The target is holo-[acyl-carrier-protein] synthase from Spiroplasma.

Target sequence: MNKIGIDIIEIKRLRNWKKLFKKILHEDEIKIFQKFNTKKRKNEFLAGRWAAKEALMKILNKDITMNLINIGYKNNKPVFLNEGYENYNISISHETKYCVAVAIDLDFKEA

Starting minibinder sequence: GPSPEERRKIEHVIRVLGKDVRGRQAFLRNARRNGATPEEQRDARDTIATHQRFIRALIAVLNS

Co-folded model of the target and the binder:
């Protein structure tokens, strides 16, 4: 049973984001994405959302259509907004080449 | 325990989160010089705490 999921996305894989973002981003996330002024910020956002959704899918042990997963913000922190995903906490971070995400089931107990 | 490939990925995630923490800690050390608002400082502290909690959880997975 998976209680923690991780993923790493190389940001350069998203150079051609114009074909990818609608497959990865929920329509509410597209509104945020379109406000960024630079290709760098757009690629980082897209990589972060992709990594976070892959991390969630590893906890759930399922393939989910990514644009159905809606990640927003509460208190400047990313959160899953979908009903039923309230118990999963996420962290998204990046450096020059990579974006990483961790998702944790909040009911996680030490084994 | 995690496979060798999973272990390498977890270690990479820990390194990236750690770098982010160190950058935010430096931001806080220079907060007066940078004119950082109380909100910016609180956001940095909260993010550091969250990342450190996730790093500890990932280390526990590596040691499982």
């Amino acid at each position: 049973m998976n209680k923690i999921g991780i993923d790493i996305i190389e940001i350069k894989r998203l150079r051609n984001w114009k074909k990818l973002f609608k497959k990865i981003l929920h329509e509410d996330e597209i509104k945020i994405f379109q406000k960024f002024n630079t290709k760098k910020r757009k690629n980082e956002f897209l990589a972060g959302r992709w990594a976070a959704k892959e991390a969630l899918m590893k906890i759930l042990n399922k393939d989910i259509t990514m644009n159905l997963i809606n990640i927003g913000y509460k208190n400047n922190k990313p959160v899953f907004l979908n009903e039923g995903y309230e118990n999963y906490n996420i962290s998204i971070s990046h450096e020059t080449k990579y974006c990483v995400a961790v998702a944790i089931d909040l009911d996680f107990k030490e084994a | 325990g995690p496979s060798p490939e999973e272990r390498r990925k977890i270690e990479h995630v820990i390194r990236v989160l750690g770098k982010d923490v160190r950058g935010r800690q430096a931001f806080l050390r220079n907060a007066r010089r940078n004119g950082a608002t109380p909100e910016e400082q609180r956001d940095a502290r909260d993010t550091i705490a969250t990342h450190q909690r996730f790093i500890r959880a990932l280390i526990a997975v590596l040691n499982s």

Binding has not been measured; every structure and outcome here is a computed prediction.

The first step makes D46E and V61I in the starting binder, whose Asp46 and Val61 only graze target Lys77 and Ile4, respectively. What's the binding verdict? Unfavorable: weaker predicted binding. The variant cannot be placed reliably on the target, and such faint original contacts don't explain why. The starting design remains the template, the best design so far, on which each step builds.

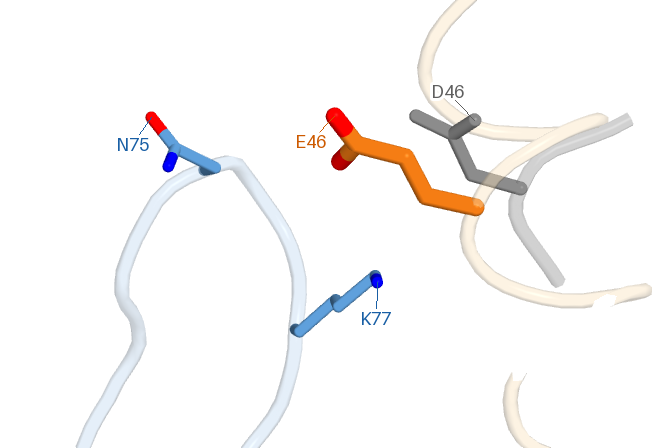
D46E near target Asn75 and Lys77, with the old side chain gray, the new one orange and target residues blue. Only one of the repeated predictions is pictured each time, with dashes for its possible hydrogen bonds; some don't hold up in repeat predictions, and the text doesn't count them.

Next come H12F and T47M. Binder His12 rests against target Ile8 and Tyr98, while Thr47 has no lasting contact. Which bin fits: stronger binder, weaker binder or no change? A much stronger binder, as modelled. Phe12 keeps both partners and adds target Glu95 and Val100, Met47 lies against target Lys77, and binder Lys9 is no longer near the like-charged target Lys58. Burying more nonpolar surface probably helps, though neither edit can be credited alone. Both enter the template.

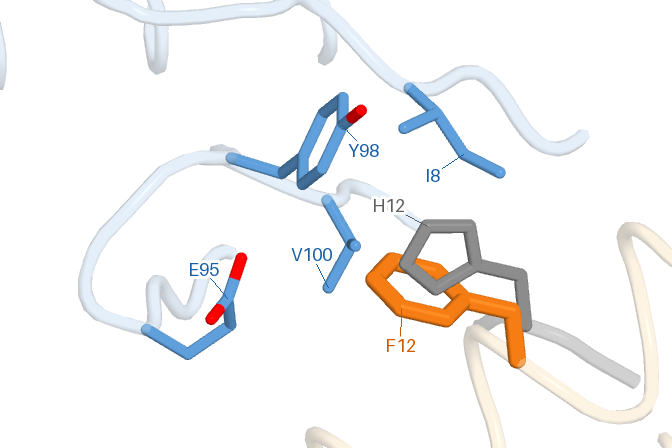
H12F with target Ile8, Glu95, Tyr98 and Val100.

Binder Val16 nestles among target Ser93, His94, Glu95 and Val100. True or false: would V16W favor binding? False; it is predicted to disfavor binding heavily. No dependable complex emerges, perhaps because the indole cannot fit a space suited to valine. Val16 stays.

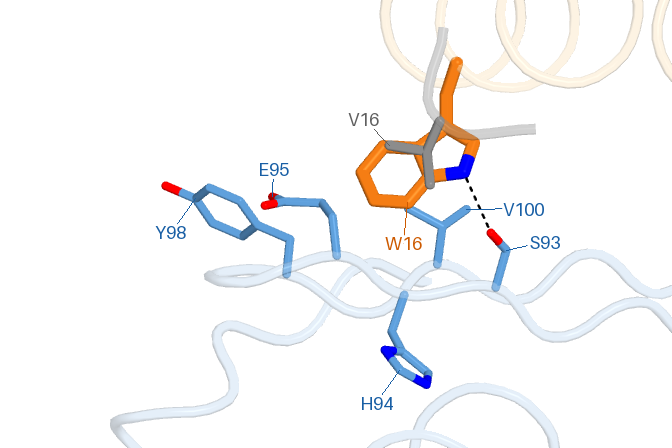
V16W with target Ser93, His94, Glu95, Tyr98 and Val100.

Binder Leu58 touches target Ile4 and Val102. How would you describe the impact of L58Y? Strongly negative, in the prediction. The binder's placement becomes uncertain, and a larger ring with a polar tip may suit this aliphatic patch poorly. The template keeps Leu58.

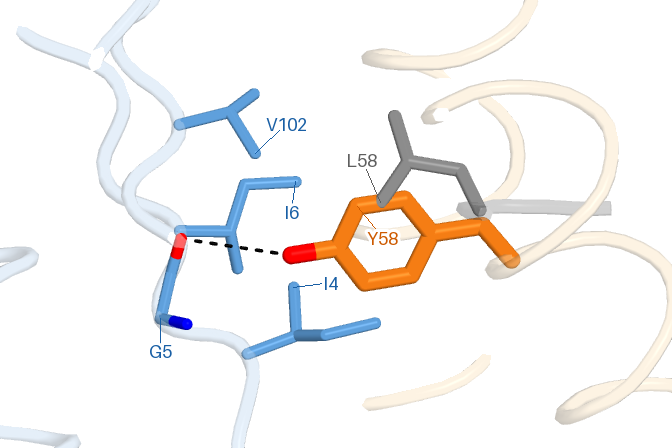
L58Y with target Ile4, Gly5, Ile6 and Val102.

V16L lengthens binder Val16, beside target Ser93 to Glu95 and Val100, while F54V shrinks binder Phe54, which covers target Asn89, Ile90, Ser91, Val102 and Ile104. Which is predicted to bind more strongly, variant or template? The template, by far, so it stands. The variant finds no convincing position. Crowding by leucine, a poor fit of the branched valine, or both could be responsible.

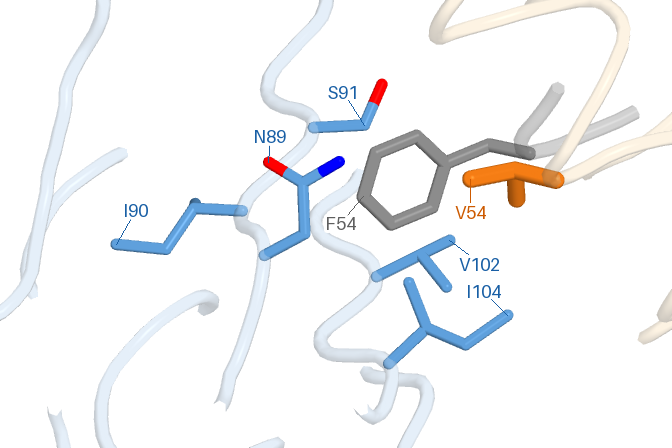
F54V with target Asn89, Ile90, Ser91, Val102 and Ile104.

F54G removes the binder ring covering those five target residues altogether. If built, would this variant beat the template? Most likely yes, the prediction says. Gly54 merely brushes target Ile104, but binder Thr50 and His51 now press against target Ser91, with Thr50 also gaining a backbone hydrogen bond to it. Losing the ring may let the second helix settle closer to the target's strands. F54G is carried forward.

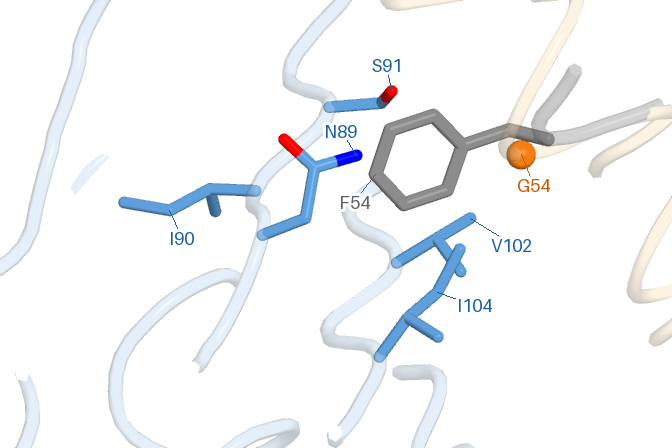
F54G with target Asn89, Ile90, Ser91, Val102 and Ile104.

Binder Phe12 sits among target Ile8, Glu95, Tyr98 and Val100. What's the verdict on F12W? Unfavorable: much weaker computed binding. No trustworthy arrangement is found, suggesting that this site has room for one ring but not two fused ones. Phe12 remains.

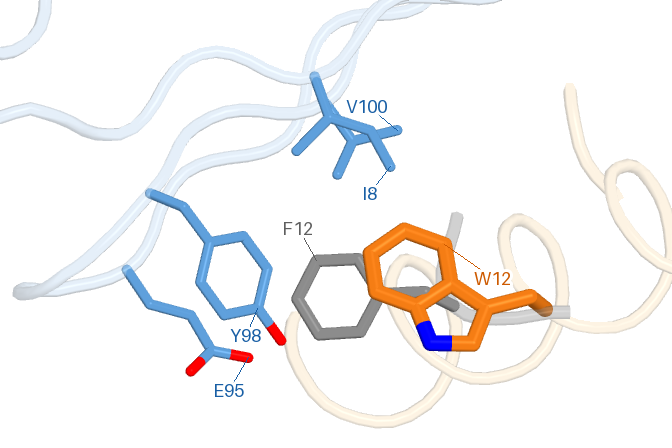
F12W with target Ile8, Glu95, Tyr98 and Val100.

This step pairs D46E with G54S. Binder Asp46 skims target Asn75, and Gly54 skims target Ile104. Stronger binder, weaker binder or no change? Much stronger, as predicted. Ser54 hydrogen-bonds to target Asn89 and Ser91 and touches Val102, while binder Thr50 and Arg53 gain hydrogen bonds to Asn89. Glu46 only grazes target Lys77. A small hydroxyl side chain plausibly suits this close, polar spot, but no variant isolates either edit. Both join the template.

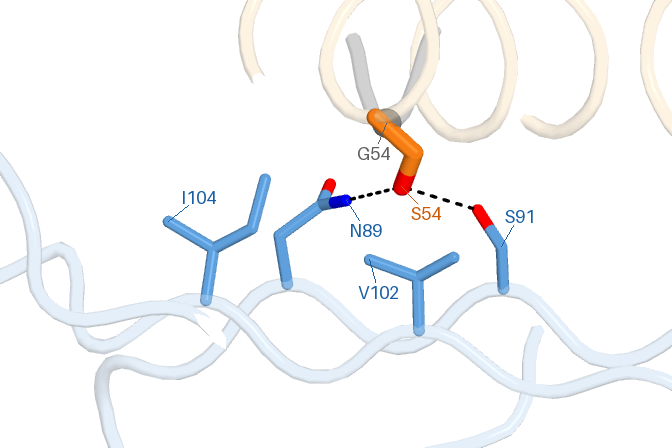
G54S with target Asn89, Ser91, Val102 and Ile104.

F12Y adds a hydroxyl to the binder ring lying against target Ile8, Glu95, Tyr98 and Val100. Is it true that this favors binding? No; predicted binding is essentially unaffected. Tyr12 keeps all four contacts and hydrogen-bonds to target Glu95, a gain perhaps offset by stripping water from both groups. The template is unchanged.

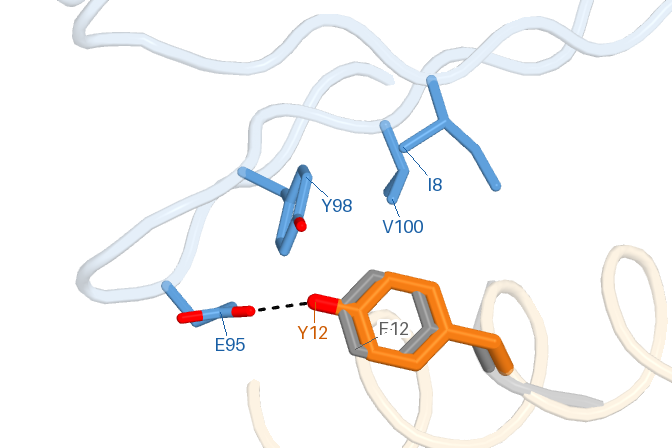
F12Y with target Ile8, Glu95, Tyr98 and Val100.

Binder Asp43 leans on target Asn76. What impact would D43T have? Negligible, according to the model. Thr43 touches and hydrogen-bonds to Asn76, while binder Leu58 loses target Ile4. Either short polar side chain seems adequate here, and Asp43 is retained.

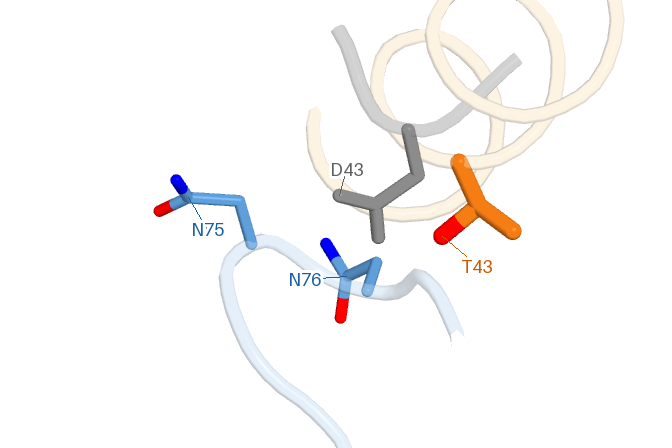
D43T with target Asn75 and Asn76.

Now take R42K with M47E. Binder Arg42 has no regular partner, while Met47 lies along target Lys77 and Pro78. Which ranks higher, variant or template? The template is predicted to bind more strongly, and stays. Lys42 makes no steady contact either, and Glu47 only brushes target Asn76 and Pro78. Binder Thr50 also loses its backbone hydrogen bond to target Asn89. Lost methionine packing may contribute, though this pair alone cannot show it.

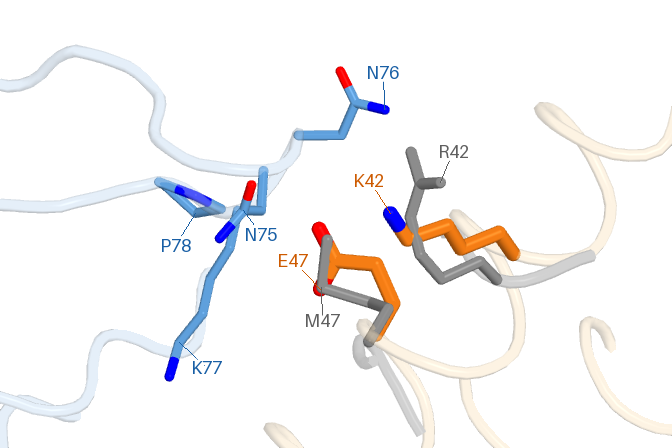
M47E and R42K with target Asn75, Asn76, Lys77 and Pro78.

E6I replaces binder Glu6, which has no consistent target contact, and L17D replaces Leu17, which meets target Ser91 and Val100. Would this variant beat the template? Probably not; it is predicted to fall far short, and is dropped. Its position on the target is unresolved. Burying a charge beside Val100 is a plausible cause, although E6I cannot be excluded.

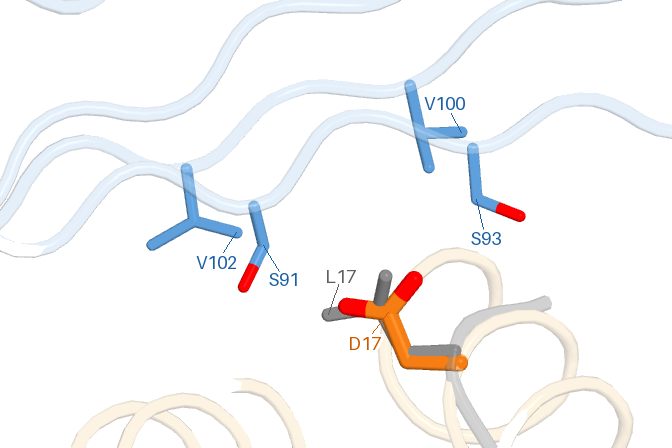
L17D, with the variant laid onto the template's pose, near target Ser91, Ser93, Val100 and Val102.

M47E now comes alone, replacing the binder methionine against target Lys77 and Pro78. What's the verdict? Unfavorable: weaker expected binding. Glu47 makes only glancing contact with target Lys77, Pro78 and Ile92. A nearby lysine does not guarantee a salt bridge; its hydrocarbon stem and the proline ring seem to prefer a nonpolar partner. This edit could thus account for the setback alongside R42K. Met47 stays.

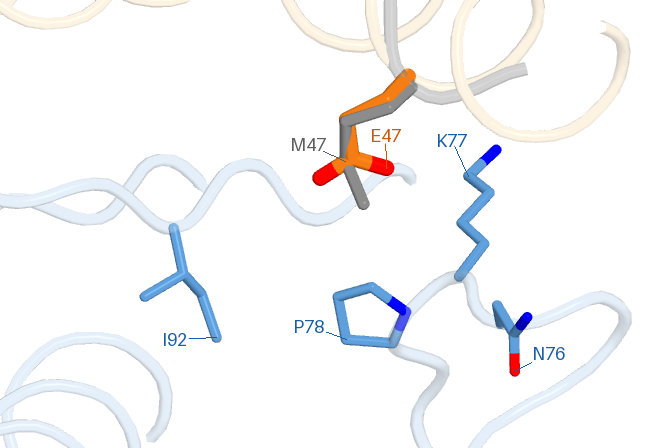
M47E with target Asn76, Lys77, Pro78 and Ile92.

Consider T50I with L58Y. Binder Thr50 touches target Lys77 and has backbone hydrogen bonds with Asn89 and Ser91, while binder Leu58 meets target Ile4. Stronger, weaker or unchanged? Far weaker, as computed, with no reliable placement. Isoleucine may disturb the close polar fit, but L58Y alone is already very damaging on an earlier template, so the share of T50I is unknown. Neither is kept.

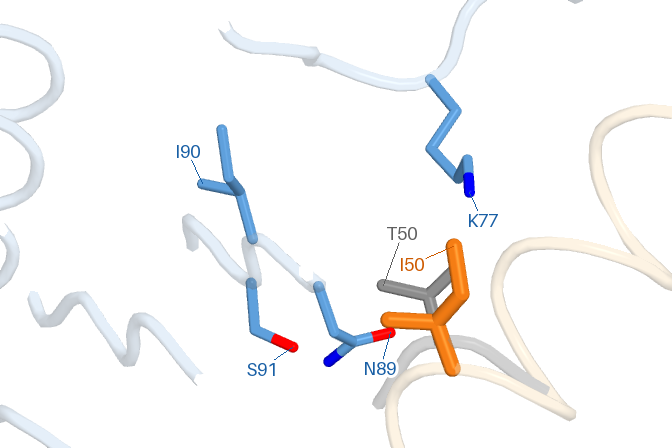
T50I, with the variant laid onto the template's pose, near target Lys77, Asn89, Ile90 and Ser91.

Binder Ile10 just reaches target Ile6. True or false: would I10V favor binding? False; modelled binding is about the same. Val10 touches Ile6 just as lightly, so the missing carbon probably matters little. The template keeps Ile10.

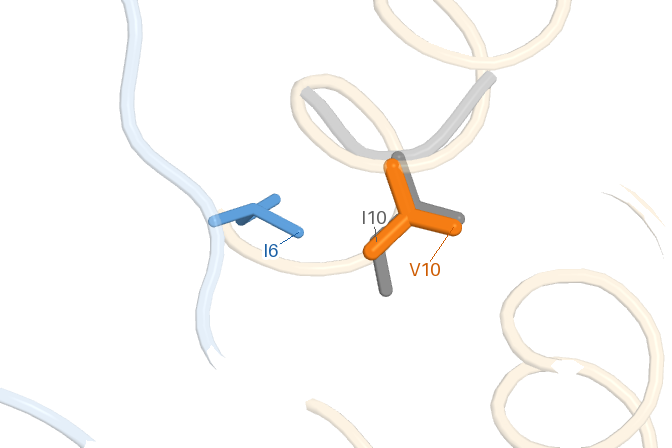
I10V with target Ile6.

F12Y returns together with R42Q. Binder Phe12 contacts target Ile8, Glu95, Tyr98 and Val100, and binder Arg42 has no stable partner. How would you describe the impact? Negligible, in the prediction. Tyr12 again keeps those contacts and hydrogen-bonds to target Glu95, while Gln42 finds no steady partner, which likely explains why the result resembles F12Y alone. Neither edit is adopted.

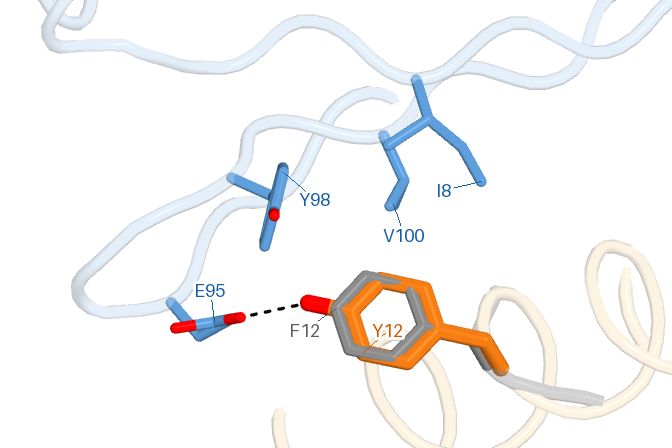
F12Y with target Ile8, Glu95, Tyr98 and Val100.

The best design overall comes from the eighth step and carries H12F, D46E, T47M and F54S, the last by way of glycine. It is predicted to bind far better than the start, with a confidently modelled interface.

Final sequence: GPSPEERRKIEFVIRVLGKDVRGRQAFLRNARRNGATPEEQRDAREMIATHQRSIRALIAVLNS

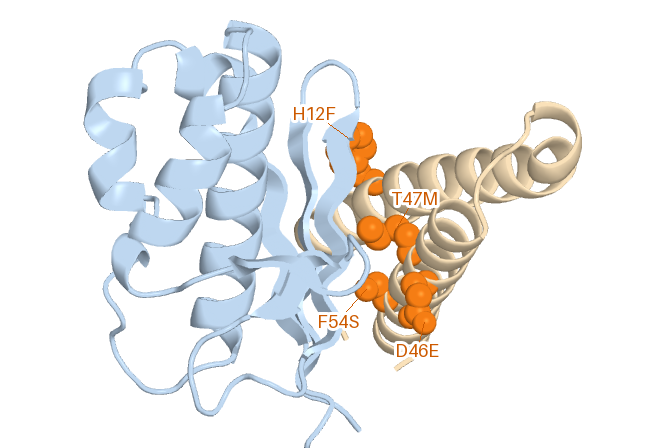
The whole final complex, with the target pale blue, the binder pale orange and side chains that differ from the start as orange spheres.

The predictions favor a binder that lays two helices closely against the target's strands. On the first helix, they favor phenylalanine or tyrosine at position 12, against target Ile8, Glu95, Tyr98 and Val100. The binder's aliphatic Val13, Val16 and Leu17 gather around target Val100, and binder Asp20, never varied, hydrogen-bonds to target Ser93.

On the second helix, they favor methionine at 47 against target Lys77 and Pro78, and a small residue at 54, serine in the best design. Binder Thr50, His51, Arg53 and Ser54 form a hydrogen-bond network with target Asn89 and Ser91, while binder Leu58 covers target Ile4. Binder positions 10, 42 and 43 appear to tolerate modest changes.

The predictions disfavor extra bulk in snug places, namely tryptophan at 12 or 16, tyrosine at 58 and phenylalanine at 54, despite that ring's many contacts. They also disfavor trading nonpolar packing for an acidic side chain at 47, and probably at 17.